Client: What is the target, and where does the binder sit?

Consultant: It is an (S)-ureidoglycine aminohydrolase cupin domain-containing protein from Saccharomycetales, possibly just one domain. The site is a threonine-rich stretch of strands bordered by acidic loops and the C-terminal tail.

Client: The target sequence is: MPLTYKKRSEAYEVTPPQIAPNSFLGDVIASETSKEEQITGGFYKVIPGEPLTYTYGYDELKIVLEVNNGTFTVTDEEGTTVDAKPGDVLYFKKGSTITFKVEGGEDAYAYNFYAGKKYFGQV

My starting two-helix, 64-residue minibinder is: QPPLTEEMVRLAEKNYNWRMKLMEEKGRKAKPEEKEEYAEEKREQREIFEEMMRRYAERKRRRQ

Modelled complex:
């Protein structure tokens, strides 16, 4: 089928698995192509504590869906820092090193959808 | 603050170690056909991490 559909309950509401102490990331949908051509989408959650510093092996777009009870900052390897808010769109170039950080109380978090030129399951 | 600080590199290495452990654990429990997928991911993650470390070393030399 040309259209692949994921309900909210199969996507937005699925708890992303933990991939670092304070970061949770889970792929939910991907194109049916070779690994080299695949586009994969999923959800990323980050909570307060030790930040995630990640080096991209692929190009990725991200839209911020929620920032609750705190602040969400995204810093690149050149020191550029943005205070990311719901509705903001971010592009991460292959080869960049990015730090994701949430500050706030116990209930603080940021939640994102991403789409990257990566294969399904690639971290 | 200079790019790719010692703190950023330390955090990147911790994340790398976390991901390697996670993939190793998943590979132990995986079906035979899935084990090769985890092995490929580990190799790719190592290459990405090593390239980041090379860039850090180069930038550090330039600042000196």
């Amino acid at each position: 089928m040309p259209l692949t559909y994921k309900k909210r309950s199969e996507a937005y509401e699925v708890t992303p698995p933990q991939i670092a102490p304070n970061s949770f990331l889970g792929d939910v949908i991907a194109s049916e192509t070779s690994k080299e051509e695949q586009i994969t989408g999923g959800f990323y959650k980050v909570i307060p504590g030790e930040p995630l510093t990640y080096t991209y092996g692929y190009d990725e777009l991200k839209i911020v869906l929620e920032v609750n009870n705190g602040t969400f900052t995204v810093t690149d390897e050149e020191g550029t820092t943005v205070d990311a808010k719901p509705g903001d769109v971010l592009y991460f170039k292959k080869g960049s090193t990015i730090t994701f950080k949430v500050e706030g109380g116990e209930d603080a978090y940021a939640y994102n959808f991403y789409a990257g030129k990566k294969y399904f399951g690639q971290v | 603050q200079p790019p790719l600080t010692e703190e950023m590199v330390r955090l990147a290495e911790k994340n790398y170690n976390w991901r390697m452990k996670l993939m190793e654990e998943k590979g132990r429990k995986a079906k035979p056909e899935e084990k090769e997928e985890y092995a490929e991911e580990k190799r790719e993650q190592r290459e990405i991490f090593e390239e980041m470390m090379r860039r850090y070393a180069e930038r550090k030399r330039r600042r000196q």

Consultant: All structures and binding outcomes here are computed, with no experiments behind them. Mutations always belong to the binder, and the residues they touch belong to the target.

Client: Met8 grazes the target around Thr53, while Arg55 salt-bridges Glu77 and hydrogen-bonds to the Gly95 backbone. Is Met8Phe + Arg55Tyr worse at binding than the start?

Consultant: Yes, it is predicted to be worse, with no reliable placement. Losing the charge pair may contribute.

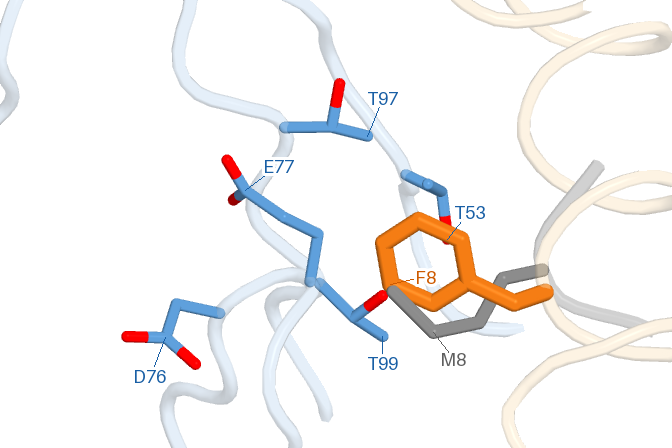
Met8Phe beside target Thr53 and Glu77, with the old side chain gray, the new orange and the target blue. Only one of the repeated predictions is pictured each time, with dashes for its possible hydrogen bonds; the discussion ignores those that don't recur across predictions.

Client: Does Leu4Val + Arg19Gly + Gln45Glu + Ile48Met improve affinity? Leu4 contacts Glu77 and Thr97, Arg19 and Gln45 reach Val123, and Ile48 rests against Thr55 and Gly57.

Consultant: No, predicted affinity drops, and the pose is uncertain. Glycine may loosen the first helix.

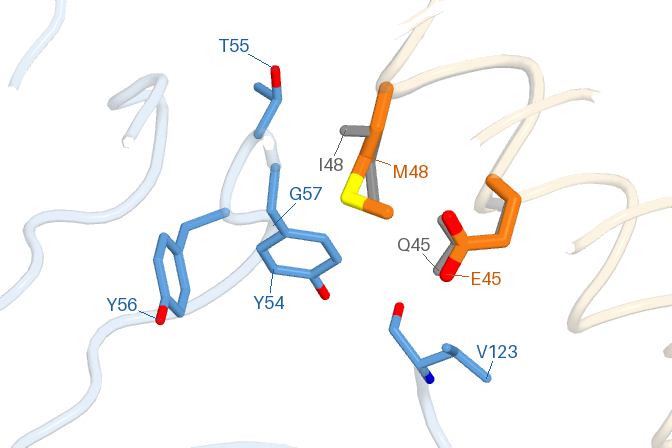
Ile48Met + Gln45Glu overlaid on the earlier pose, near target Thr55, Gly57 and Val123.

Client: Tell me what Pro2Lys + Pro3Gly does to affinity. In the binder's opening loop, Pro2 has no stable partner and Pro3 skims Glu77 and Glu78.

Consultant: It raises predicted affinity, making this the current lead. Gly3 forms a backbone hydrogen bond with Glu77, and Lys2 brushes both glutamates. Flexibility and positive charge plausibly suit this acidic loop.

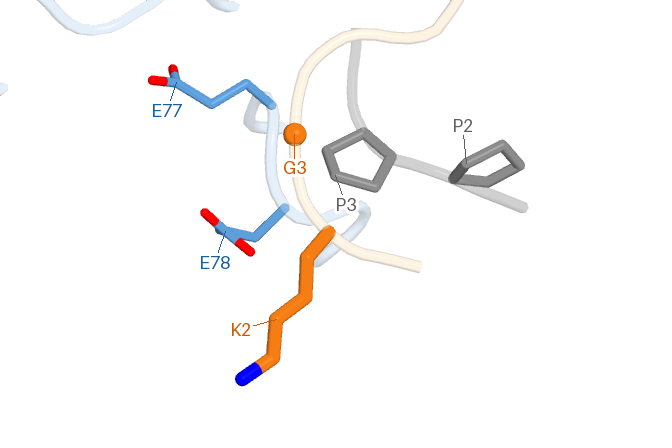
Pro2Lys + Pro3Gly beside target Glu77 and Glu78.

Client: Suppose Gly3Glu + Leu4Lys + Ala12His + Arg59Leu is introduced. Gly3 and Leu4 hold Glu77, Ala12 sits against Thr53, and Arg59 grazes Glu78. What happens?

Consultant: Binding is expected to weaken greatly, with no dependable pose. Glu3 might repel the acidic loop, and histidine might crowd Thr53.

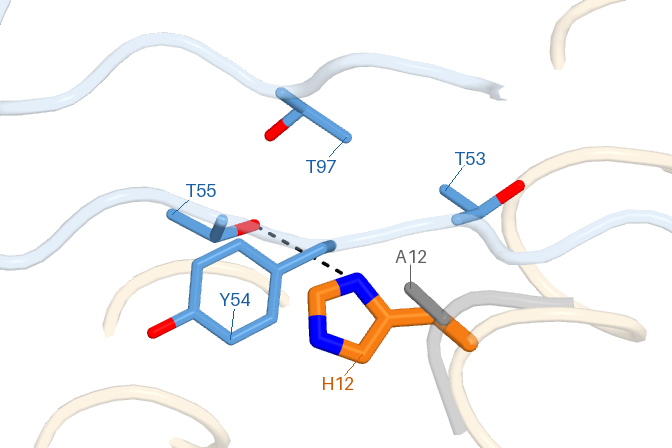
Ala12His near target Thr53, Thr55 and Thr97.

Client: Leu4 lies against Glu77 and Thr97; on the second helix, Glu40 brushes target Lys35 and Met52 touches Thr55. Is Leu4Met + Glu40Arg + Met52Phe worse than the current lead?

Consultant: No, it is predicted to be far better and takes over. Met4 makes a backbone hydrogen bond with Glu77, Phe52 covers Glu77 and Thr97, and Arg40 has no lasting contact. The ring may fill that surface better, though no mutation is isolated.

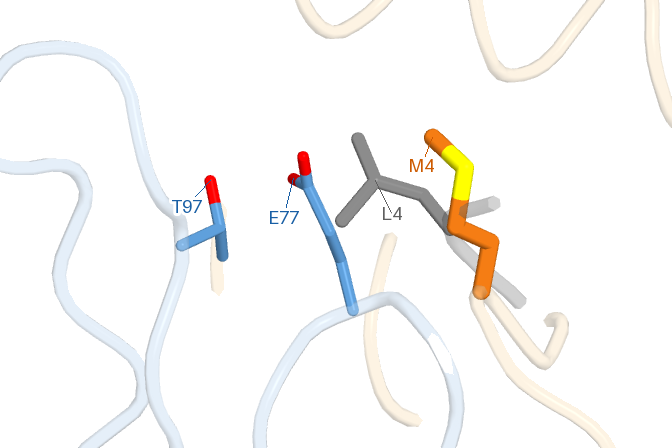
Leu4Met beside target Glu77 and Thr97.

Client: Does Gln1Asp + Ala12Tyr + Trp18Tyr + Arg40Glu improve affinity? Gln1 skims Glu78, Ala12 touches Thr53, Trp18 covers Ile19 and Ala20, and Arg40 is free.

Consultant: No, computed affinity drops sharply. Tyr12 gains a hydrogen bond to Thr55, but binder Arg19 loses its own, and the other new residues find no partners. Lost tryptophan packing and added negative charge may both hurt.

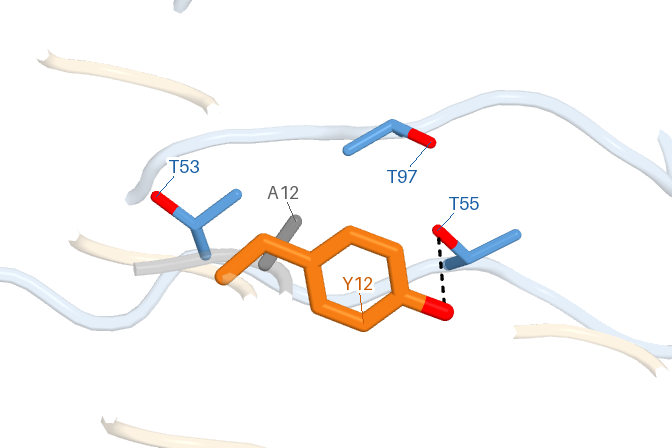
Ala12Tyr among target Thr53, Thr55 and Thr97.

Client: Tell me what Asn15Arg + Lys26Leu + Glu41Pro + Arg59His does. Asn15 touches Leu52, Lys26 grazes the target's tail, Glu41 hydrogen-bonds to Tyr119, and Arg59 pairs with Glu78.

Consultant: It greatly lowers predicted affinity and leaves the placement unresolved. Proline within the second helix is one suspect.

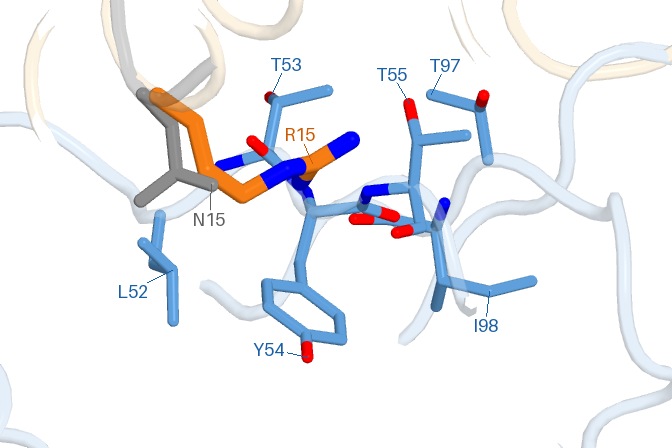
Asn15Arg overlaid on the earlier pose, near target Leu52, Tyr54 and Thr55.

Client: Suppose the change is Gln1Arg + Phe52His, where Gln1 brushes Glu78 and Phe52 covers Glu77 and Thr97. What happens?

Consultant: Modelled binding becomes much weaker. Arg1 pairs with Glu78 and His52 hydrogen-bonds to Gly95 and Thr97, but binder Arg55 and Arg59 lose their salt bridges. The new polar contacts apparently cannot repay that loss.

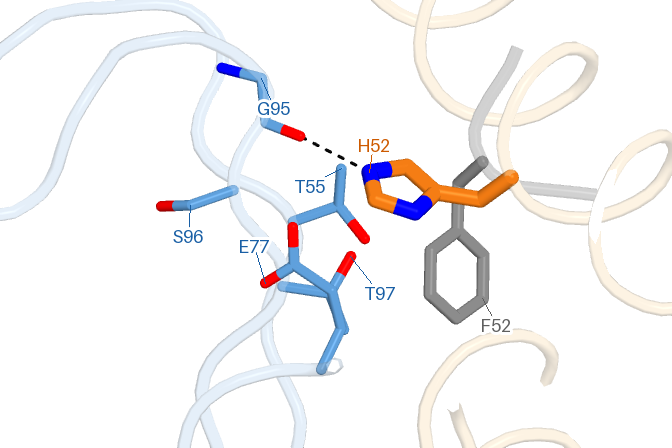
Phe52His near target Glu77, Gly95 and Thr97.

Client: Lys2 skims Glu78, Ala12 meets Thr53, and Glu44 just reaches Lys94. Is Lys2Leu + Ala12Arg + Glu44Asp worse than the current lead?

Consultant: Yes, the prediction is far worse, without a trustworthy pose. Arginine may be too bulky for alanine's place against the strand.

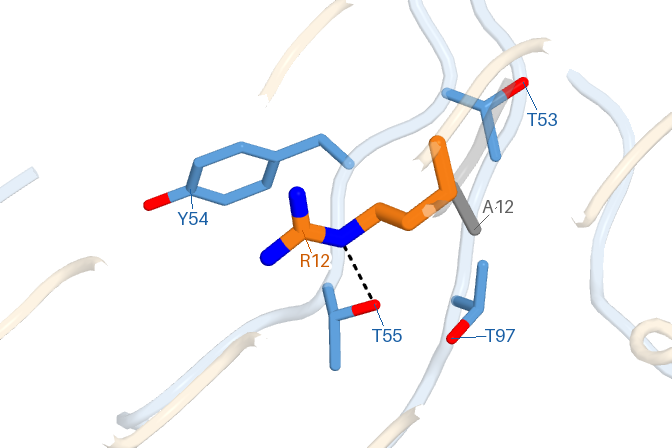
Ala12Arg near target Thr53 and Thr55.

Client: Does Arg19Lys + Met23Ile + Glu41Leu + Gln45Asn improve affinity? Arg19, Met23 and Gln45 contact Val123, Arg19 also bonds to the Thr55 backbone, and Glu41 bonds to Tyr119.

Consultant: No, predicted affinity falls steeply, and no clear pose emerges. Leucine's side chain cannot hydrogen-bond, and even conservative swaps may misplace polar groups.

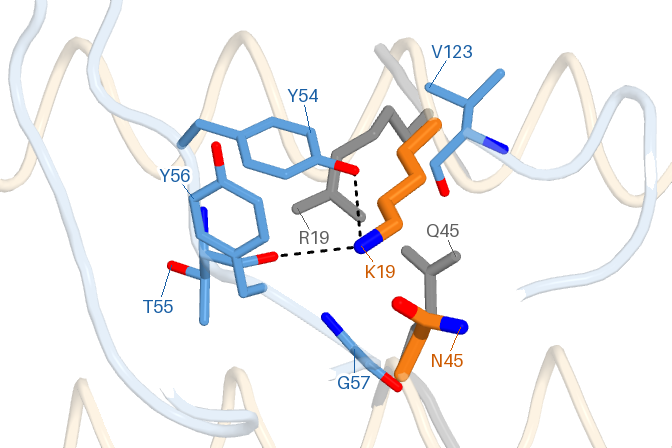
Arg19Lys + Gln45Asn near target Thr55 and Val123.

Client: Tell me what Gly3Tyr + Met8Leu + Asn15Tyr + Gln45Phe does. Gly3 grazes the acidic loop, Met8 touches Glu77, Asn15 touches Leu52, and Gln45 bonds to the Val123 backbone.

Consultant: It lowers computed affinity severely. The pose is unreliable, so crowding by three new rings is only a guess.

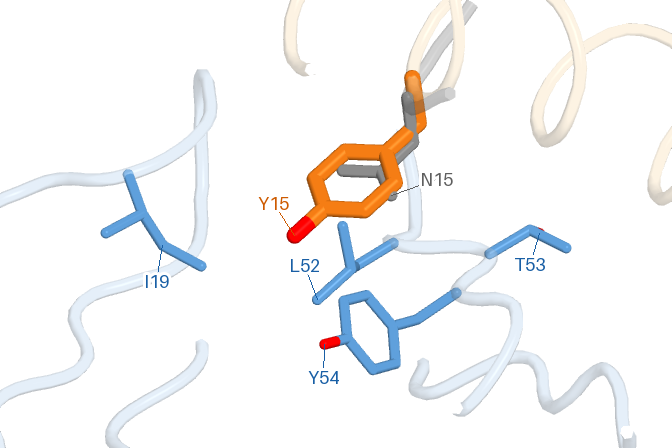
Asn15Tyr overlaid on the earlier pose, near target Ile19, Leu52 and Tyr54.

Client: Suppose Leu11Phe + Glu44Phe + Phe52Ile + Arg55Ala goes in. Leu11 rests on Glu50 and Pro51, Glu44 skims Lys94, and Phe52 and Arg55 engage Glu77. What follows?

Consultant: Binding is expected to weaken greatly, with no settled placement. Stripping both a ring and a charge from Glu77 could explain it.

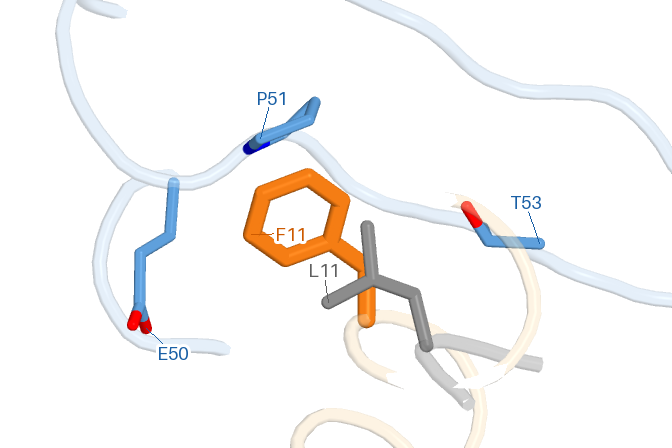
Leu11Phe beside target Glu50 and Pro51.

Client: Lys2 and Gly3 only brush the acidic loop, and Arg40 has no regular partner. Is Lys2Leu + Gly3Asn + Arg40Glu worse?

Consultant: Yes, it is predicted to be far worse. None of the new residues holds the target, so contacts don't explain this. A more negative binder may suit the acidic site poorly.

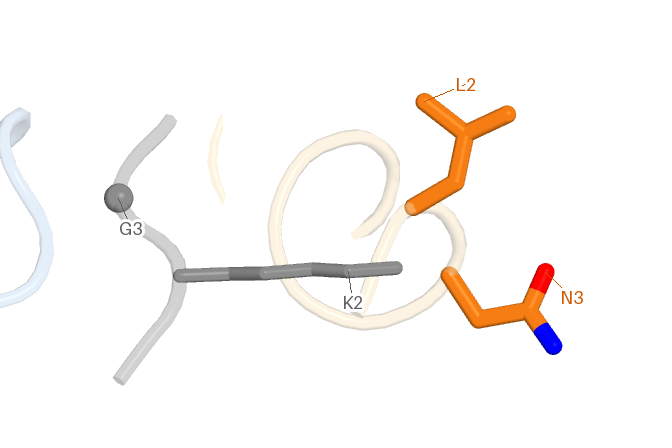
Gly3Asn + Lys2Leu, with the old binder overlaid on the new pose and no target residue close enough to draw.

Client: Does Arg19Gln + Leu22Gln + Gly27Leu + Glu51Ala improve affinity? Arg19 contacts Tyr54, Thr55 and Val123, Leu22 touches Val123, and the other two lack stable contacts.

Consultant: Yes, predicted affinity improves, and this becomes the current lead. Gln19 keeps the Thr55 backbone bond, and both glutamines lie against Val123. Replacing Gly27 might also steady the first helix.

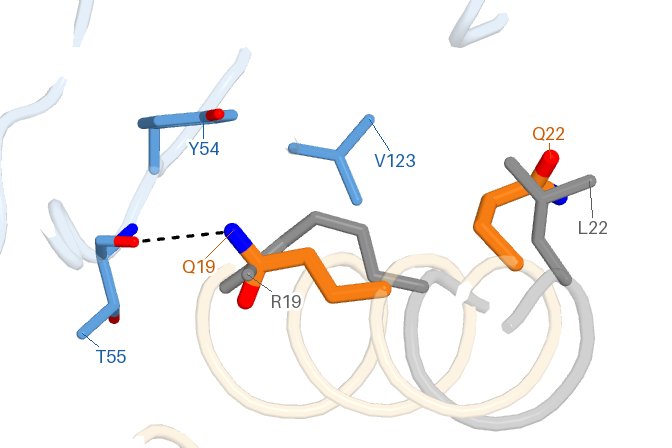
Arg19Gln + Leu22Gln near target Tyr54, Thr55 and Val123.

Client: Tell me what Arg10Ser + Glu37Arg + Glu44Met + Arg55Tyr does. Arg10, Glu44 and Arg55 pair with Glu50, Lys94 and Glu77 respectively, and Glu37 touches target Lys35.

Consultant: It lowers modelled affinity drastically, leaving no convincing pose. Removing three salt bridges is a likely cause.

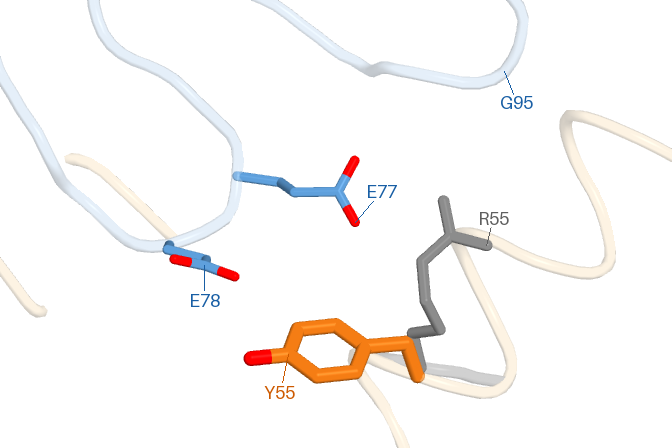
Arg55Tyr overlaid on the earlier pose, near target Glu77, Glu78 and Gly95.

Client: Suppose Asn15Phe + Glu37Asp is introduced. Asn15 now touches Thr53 and Tyr54 and bonds to the Thr55 backbone, while Glu37 meets target Lys35. What happens?

Consultant: Binding is expected to weaken. Phe15 nestles against Ile19, Leu52 and Tyr54, but binder positions 15 and 19 both lose their Thr55 bonds, and Asp37 hardly reaches the lysine. Extra packing seems a poor trade for those contacts.

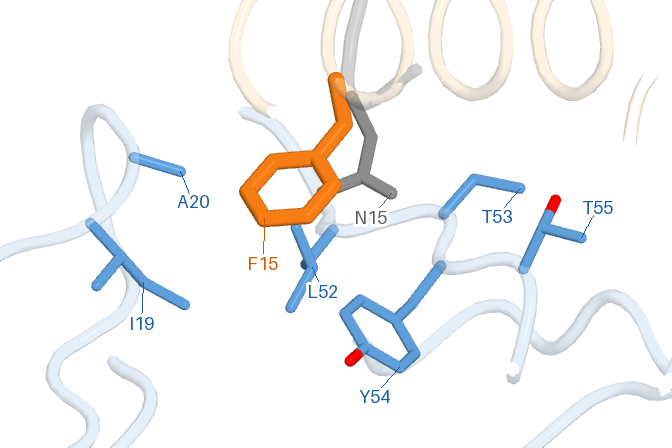
Asn15Phe among target Ile19, Leu52, Tyr54 and Thr55.

Client: Glu44 pairs with Lys94, Gln45 now bonds to the Thr55 backbone, and Phe52 covers Glu77 and Thr97. Is Glu44Asp + Gln45Arg + Phe52Tyr worse?

Consultant: No, it is predicted to be about equivalent, so the current lead stays. Asp44 loses the salt bridge, Arg45 bonds to the Val123 backbone, and Tyr52 preserves the ring's contacts. Gains and losses may cancel.

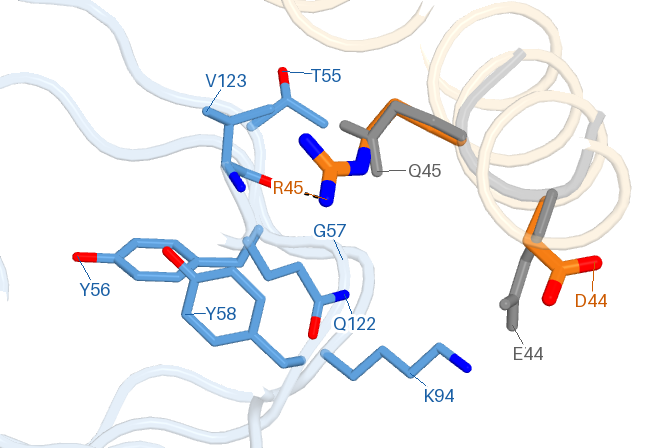
Gln45Arg + Glu44Asp near target Thr55, Lys94 and Val123.

Client: Does Lys26Gln + Lys35Arg + Glu36Ala + Glu41Ala improve affinity? Lys26 and Glu41 hydrogen-bond to Tyr119, and Lys26 also to the Gly121 backbone. The binder's own Lys35 and Glu36 have no steady partners.

Consultant: Yes, computed affinity improves, making this the current lead. Gln26 keeps both bonds and adds packing against Tyr119, Ala41 only grazes it, and Arg35 and Ala36 stay free. Glutamine may fit the tail more snugly, though the credit cannot be separated.

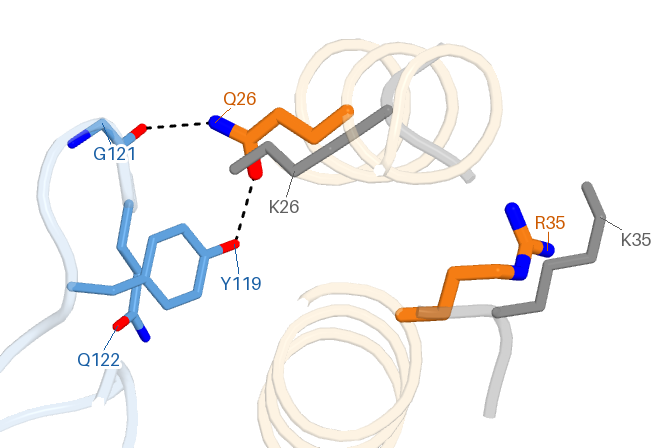
Lys26Gln + Lys35Arg, with target Tyr119, Gly121 and Gln122.

Client: Tell me what Glu34Asp + Arg55His + Arg59Trp does. Glu34 touches target Lys35, Arg55 salt-bridges Glu77, and Arg59 bonds to that glutamate's backbone.

Consultant: It greatly lowers predicted affinity, and the binder sits differently. Asp34 pairs with target Lys35 but approaches the like-charged target Glu36. His55 merely brushes Gln18 and Trp59 has no partner, suggesting that the arginines help anchor the pose.

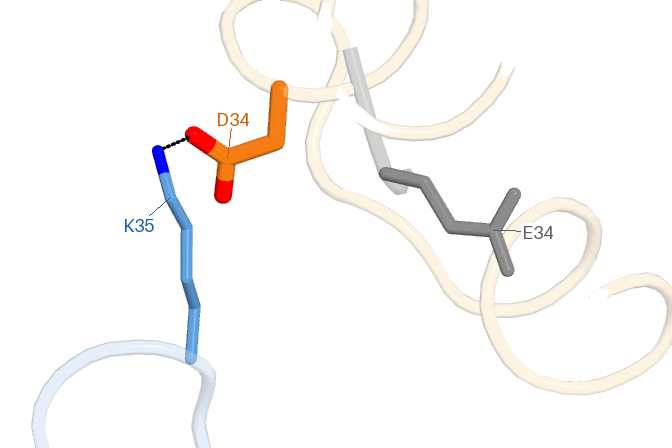
Glu34Asp beside target Lys35.

Client: Which design is best overall?

Consultant: The one combining Pro2Lys + Pro3Gly, Leu4Met + Glu40Arg + Met52Phe, Arg19Gln + Leu22Gln + Gly27Leu + Glu51Ala, and Lys26Gln + Lys35Arg + Glu36Ala + Glu41Ala. It is predicted to bind far better than the start, with a confidently modelled interface.

Its sequence is: QKGMTEEMVRLAEKNYNWQMKQMEEQLRKAKPEERAEYARAKREQREIFEAFMRRYAERKRRRQ

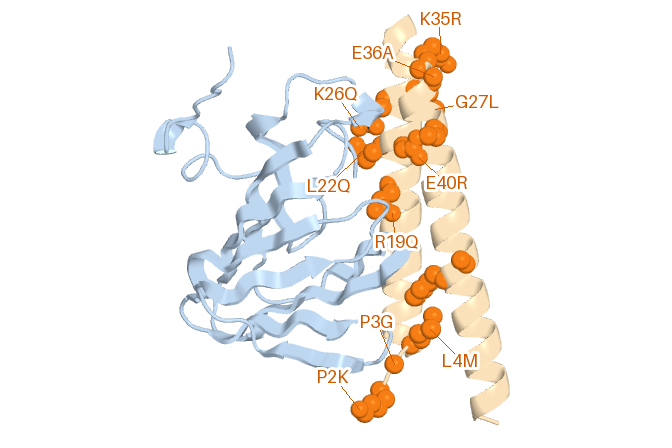
The whole final complex, with the target pale blue, the binder pale orange and side chains that differ from the start as orange spheres.

Client: What does this target want from a binder?

Consultant: The predictions favor surrounding target Glu77 with the backbone of binder Met4, packing from Met8, a phenylalanine or tyrosine ring at 52, and arginines at 55 and 59. Along the central strand, they favor the amides of binder Asn15, Gln19 and Gln45, which hydrogen-bond to the target's Thr55 backbone.

At the edges, binder Arg10 and Lys14 pair with Glu50, Leu11 covers Pro51, and Trp18 covers Ile19. Glutamines at 22 and 26 meet the target's tail. Binder Glu44 pairs with Lys94, although that bridge appears replaceable.

The predictions argue against replacing binder Arg55, enlarging Ala12 or Asn15, returning position 40 to glutamate, or putting proline or glycine into the helices. Every variant carries several mutations, so each of these preferences remains an inference.